Engineer: The target is large ribosomal subunit protein bL17 from Borreliella burgdorferi: MKTKLGFNRLSRKSSHRRALLKNMVISFFKHEKISSTKTKLFEVKRFAERLITRAKVDTVHNRRELSKFIHDKHILNKLFTKISPVFRQRSGGYTRMIKLGKRYGDAAEMAILELVEKPLKVE

The starting binder is a nanobody: EVQLVESGGGLVQPGRSLTLSCAASGFNVGEYIMGWYRQAPGKQRELVAAIYEDAIIYADSVKGRFTISRDNAKNSIYLQMNSLRPEDTALYYCAAVDRYRPQQWYWGQGTQVTVSS

This is the structural model for those sequences.
């Protein structure tokens, strides 16, 4: 059996990518928008929308499950109490991506990802 | 009718500073995503900086040297360009997009910035 070194390196890199993704999702929920490359924001969009869907039902079980992805307790609470409730009547499409074009240097396409509805205010 | 009018371009020596201005009409700059883009000869138009509400984005090549700002009272955005380099030479465009109509972009005519000794 032949080991594909590329696959092994991608597996090792997955922990760094998951950590980056987790931090970006936390920042997205904190600031309600985030800018980055389009490819990174597609990943953030997928994860953030799954978390919003799961957070529609606020139970001890669901909070425990989602804390595995969002270990910032203030952001976790915001997700359950301020963000997900505004999307209760929607079955998806909680975020919008706005493409800003390529940045100088590396030609990566930049975008902004934002929530389509404003979270409930605490003021 | 949406209009964007850039000004402030010119010929400057390396290491010097320049401020670009973009006056907008037909919409409020605080309600749109506003940005500065540039295009050098033979190259694609590229993002330099953008501002949307409290979010600001810079291309890596200009971060720390350029500053985008917005003045809602004058309905204008600005690009302060410090420590200019020859590779900053380009035609600079002001751009606006409504996040609810993200396929519809508005552009100014451009203002030339040339960094040369």

Where do they meet?

Analyst: Mainly along the target's strands, where hydrophobic Ile98, Leu100, Met110 and Ile112 lie among polar Lys33, Ser35, Arg96 and Glu114. The binder's framework also reaches Tyr104 in a target loop. Numbering is sequential along each chain, not by an antibody scheme. All structures and outcomes here are computed, not measured.

Engineer: What does I33V do in the binder's CDR1?

Analyst: Ile33 rests against target Ile98. The change ranks slightly better and gives us the working design. Valine keeps that contact with one carbon fewer, so the contacts don't explain the small gain.

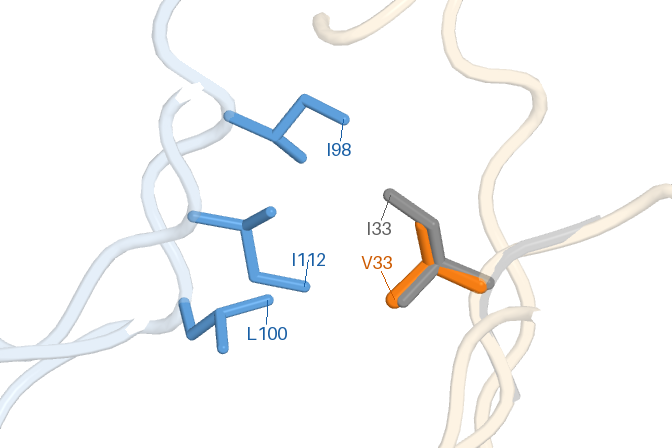
I33V near target Ile98, Leu100 and Ile112, with the old side chain gray, the new one orange and target residues blue. Dashes in these pictures mark polar contacts in a single prediction; a bond that most other predictions lack is treated as absent in the text.

Engineer: And A55L, in CDR2?

Analyst: Ala55 only grazes target Lys33. Leucine is predicted to stabilize the complex greatly, and it is kept. It lies against target Lys33 and Ile112, while binder Val33 gains contact with Ile112 and binder Ile57 loses target Leu100. The larger side chain probably covers nonpolar surface that alanine leaves open, including the lysine's hydrocarbon stem.

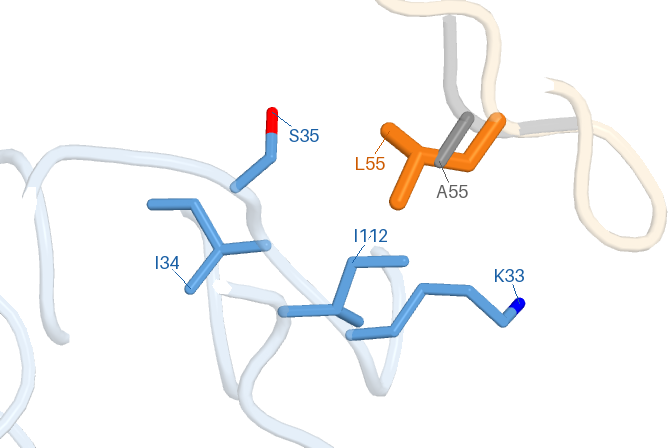
A55L with target Lys33, Ile34, Ser35 and Ile112.

Engineer: What about I56L next door?

Analyst: Ile56 has no lasting contact with the target. The ranking hardly moves, so isoleucine stays. Leucine finds no partner either, which may explain the indifference despite small shifts nearby.

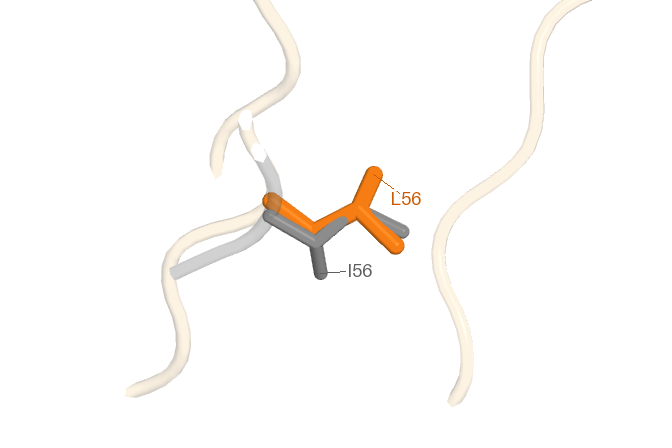
I56L, with no target residue near enough to draw.

Engineer: How does Y52L+Y100H fare?

Analyst: In CDR2, Tyr52 touches target Lys33, Ile112 and Glu114, hydrogen bonding to the last. In CDR3, Tyr100 leans on target Arg96. The pair ranks better, and both changes enter the working design. Leu52 retains Lys33 and Ile112 but gives up Glu114, and His100 scarcely reaches Arg96. Leucine may suit the nonpolar patch better, though this trial alone cannot divide the credit.

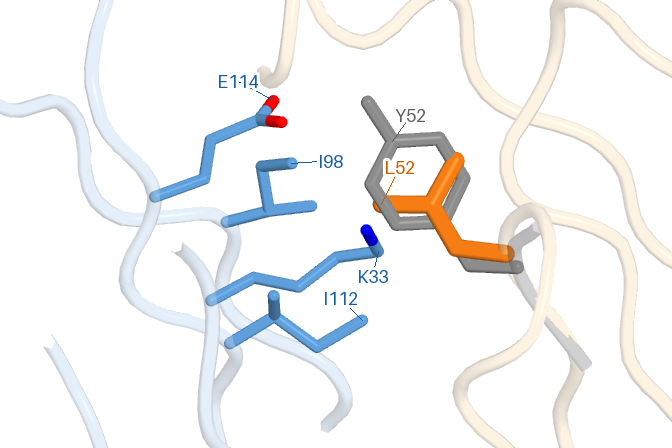
Y52L with target Lys33, Ile98, Ile112 and Glu114.

Engineer: What happens with E31S in CDR1?

Analyst: Glu31 has no steady partner on the target. The change is predicted to be harmless but no improvement, and is not kept. Serine also stays clear of the target, so this side chain probably matters little to the interface.

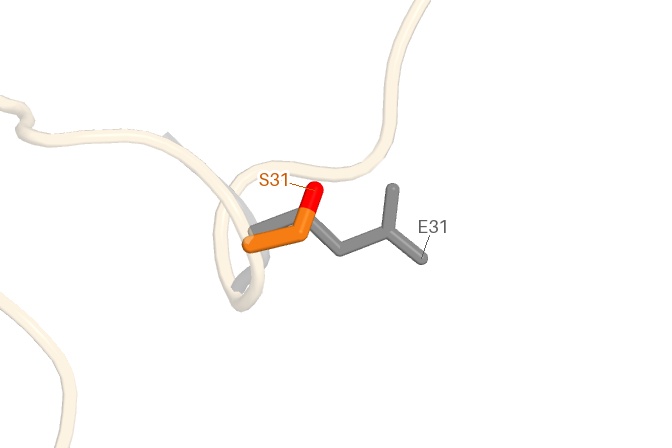
E31S, with no target residue within drawing range.

Engineer: Suppose tyrosine returns through L52Y?

Analyst: Leu52 sits against target Lys33 and Ile112. The reversal ranks worse, so leucine remains. Tyrosine recovers its hydrogen bond to target Glu114 and some contacts appear elsewhere, although binder Asp60 also approaches the like-charged target Asp106. With binder His100 unchanged, this isolates a preference for leucine. Perhaps the hydrogen bond fails to repay the cost of stripping water from its partners.

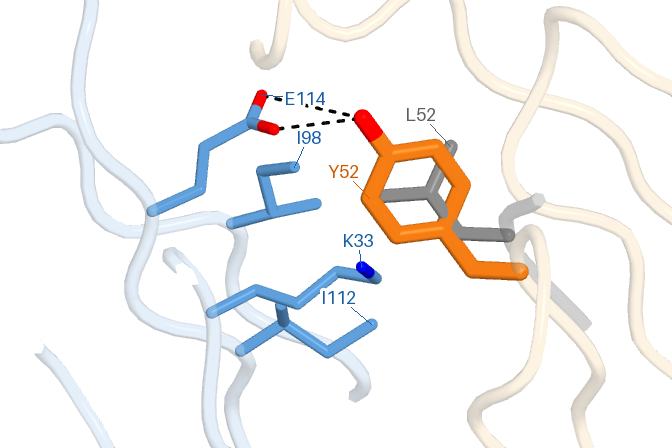
L52Y with target Lys33, Ile98, Ile112 and Glu114.

Engineer: What does E53Q do in CDR2?

Analyst: Glu53 touches target Lys33 and forms a salt bridge with it. Glutamine ranks about the same, and glutamate stays. The amide hydrogen bonds to that lysine, while binder Asp54 loses its own bridge to it, among other shifts. A charge at position 53 therefore seems dispensable.

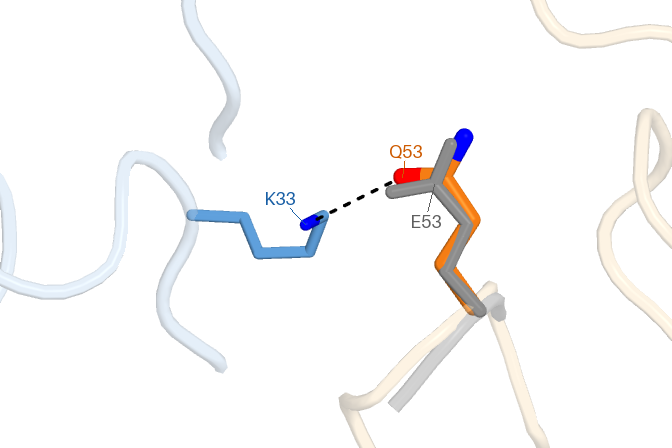
E53Q beside target Lys33.

Engineer: And E53Y+H100Q?

Analyst: Glu53 pairs with target Lys33, and His100 just brushes target Arg96. The predicted effect is neutral, and neither change is adopted. Tyr53 lies along the lysine without a salt bridge, Gln100 remains marginal, and the framework gains contacts around target Tyr104. Both positions look tolerant, although opposing effects could cancel.

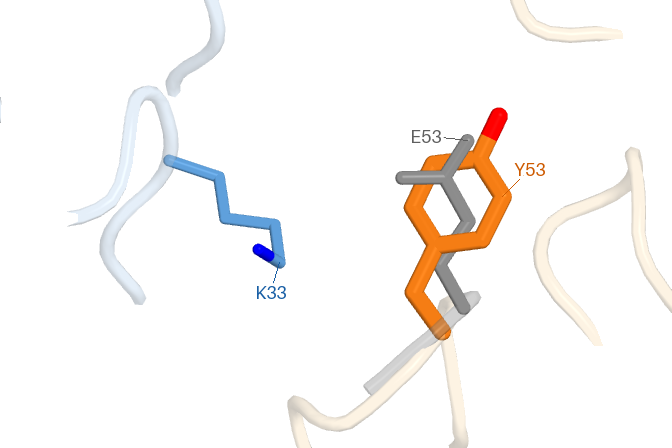
E53Y beside target Lys33.

Engineer: What comes of I57T, also in CDR2?

Analyst: Ile57 contacts target Ser35 and Ile112. Threonine is predicted to be helpful and joins the working design. It gives up Ile112 but stays against Ser35 and hydrogen bonds to it. In the framework, Arg38 and the backbone of Leu47 gain hydrogen bonds to target Tyr104. A small polar side chain plausibly suits the serine, though those distant gains may contribute.

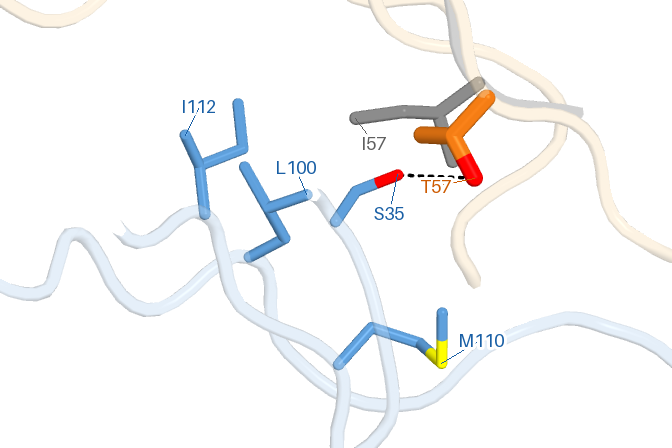
I57T with target Ser35, Leu100, Met110 and Ile112.

Engineer: Then how does T57V compare?

Analyst: Thr57 has that hydrogen bond to target Ser35. The two designs rank about level, so threonine is retained. Valine, similarly shaped but lacking the hydroxyl, touches target Ser35 and Leu100. This suggests that the advantage over isoleucine comes more from smaller size than from the hydrogen bond.

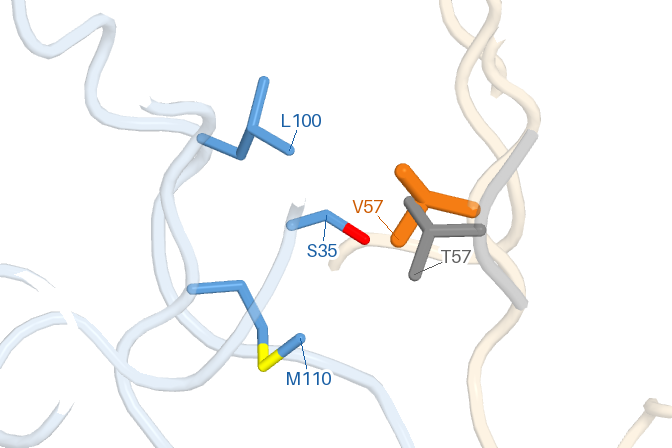
T57V with target Ser35, Leu100 and Met110.

Engineer: What about D54E+R99F?

Analyst: Asp54 in CDR2 forms a salt bridge with target Lys33. Arg99 in CDR3 bridges to target Glu114 and rests on Ile98, close to the target's like-charged Arg96. Together the changes are predicted to destabilize the complex severely, and both are dropped. Glu54 keeps its bridge, while Phe99 touches all three of arginine's neighbours but cannot pair with a charge. Among other shifts, binder Leu47 loses its backbone hydrogen bond to target Lys102. Covering Glu114 without a countercharge is a plausible cause, but neither change is tested alone.

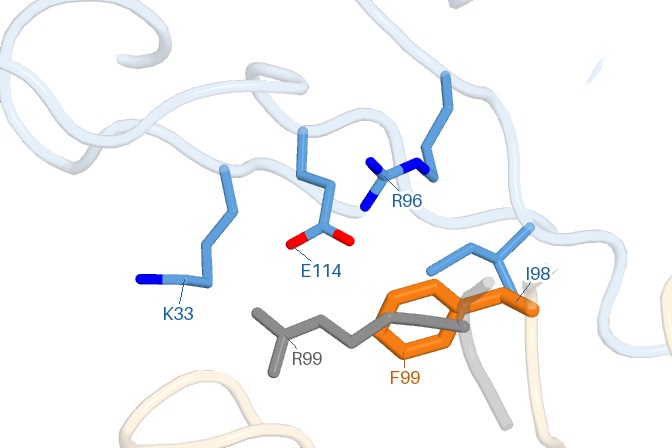
R99F with target Lys33, Arg96, Ile98 and Glu114.

Engineer: What does L52Y do now that the binder carries Thr57?

Analyst: Leu52 still contacts target Lys33 and Ile112. This time tyrosine ranks slightly worse, and leucine again stays. The hydrogen bond to target Glu114 returns, so the smaller nonpolar residue seems to fit better even with fewer interactions.

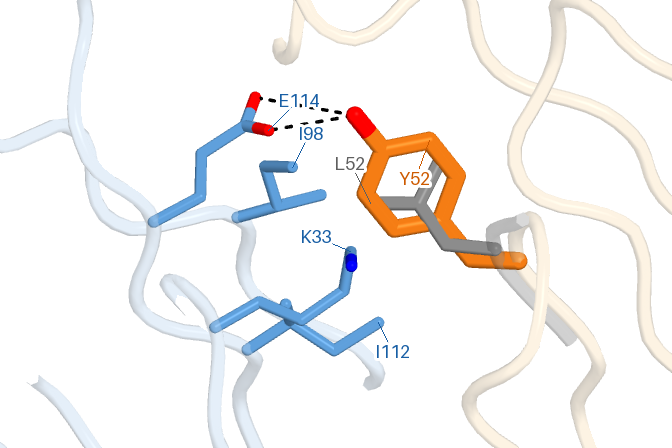
L52Y among target Lys33, Ile98, Ile112 and Glu114.

Engineer: And H100W?

Analyst: His100 makes only glancing contact with target Arg96. Tryptophan is predicted to be harmful and is set aside. Its ring does settle against Arg96, but the framework contacts rearrange: binder Arg38 loses target Tyr104 and binder Leu47 loses target Arg103, while binder Lys43 and Glu46 gain hydrogen bonds to Tyr104. Bulk here may nudge the nanobody into a less favorable position.

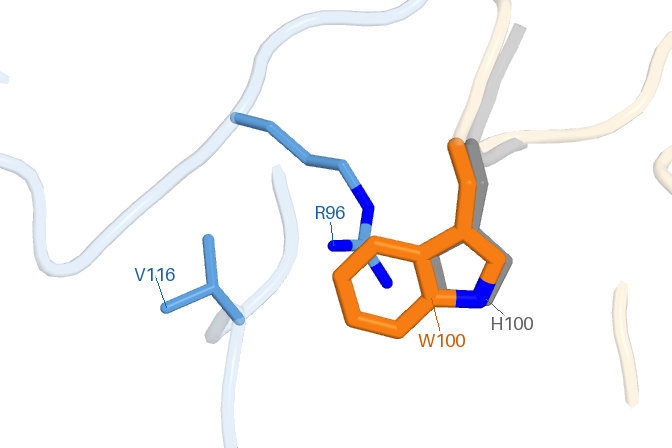
H100W with target Arg96 and Val116.

Engineer: How about E53D?

Analyst: Glu53 holds its salt bridge to target Lys33. Shortening it leaves the ranking essentially unchanged, so the working design stands. Asp53 keeps the bridge but lies near the negative target Glu114, and binder Asp54 loses its bridge. Every residue tried at 53 still touches Lys33, which may be all that is needed.

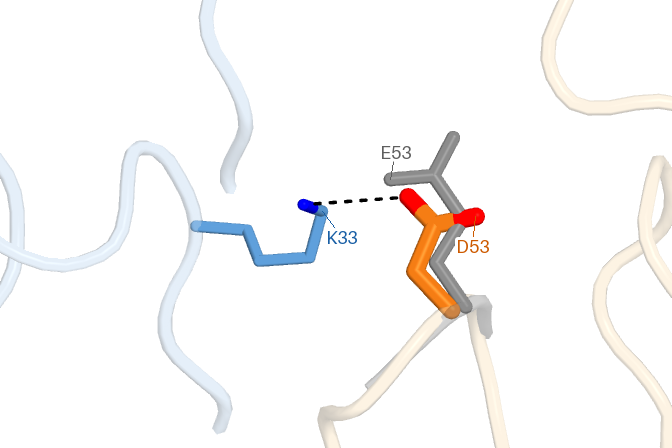
E53D beside target Lys33.

Engineer: Which design comes out best overall?

Analyst: The one carrying I33V+Y52L+A55L+I57T+Y100H. It ranks far better than the start, and its interface is predicted with confidence. Its sequence is: EVQLVESGGGLVQPGRSLTLSCAASGFNVGEYVMGWYRQAPGKQRELVAAILEDLITYADSVKGRFTISRDNAKNSIYLQMNSLRPEDTALYYCAAVDRHRPQQWYWGQGTQVTVSS

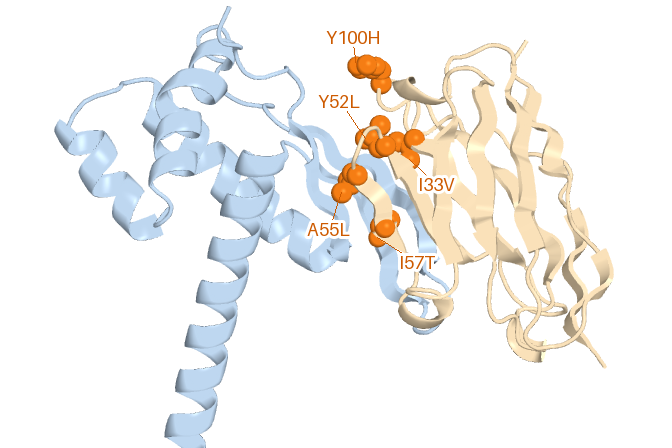
The whole final complex, with the target pale blue, the binder pale orange and side chains that differ from the start as orange spheres.

Engineer: So what does this target want from a binder?

Analyst: The predictions favor leucines at binder positions 55 and 52, covering target Lys33 and Ile112, with the largest gain at 55. They favor a small branched residue, threonine or valine, at 57 beside target Ser35, and slightly prefer valine at 33 against target Ile98. Binder positions 31, 53 and 56 tolerate the changes tried.

The modelled interface also rests on binder residues never varied: Tyr37 and Trp105 on target Leu100, Leu47 pairing with the target's backbone, and a framework cluster around target Tyr104. Keeping binder Asp54 and Arg99 opposite target Lys33 and Glu114 looks prudent, although their evidence is joint. The predictions argue against tyrosine at 52, tryptophan at 100 and possibly phenylalanine at 99, even where those rings add contact.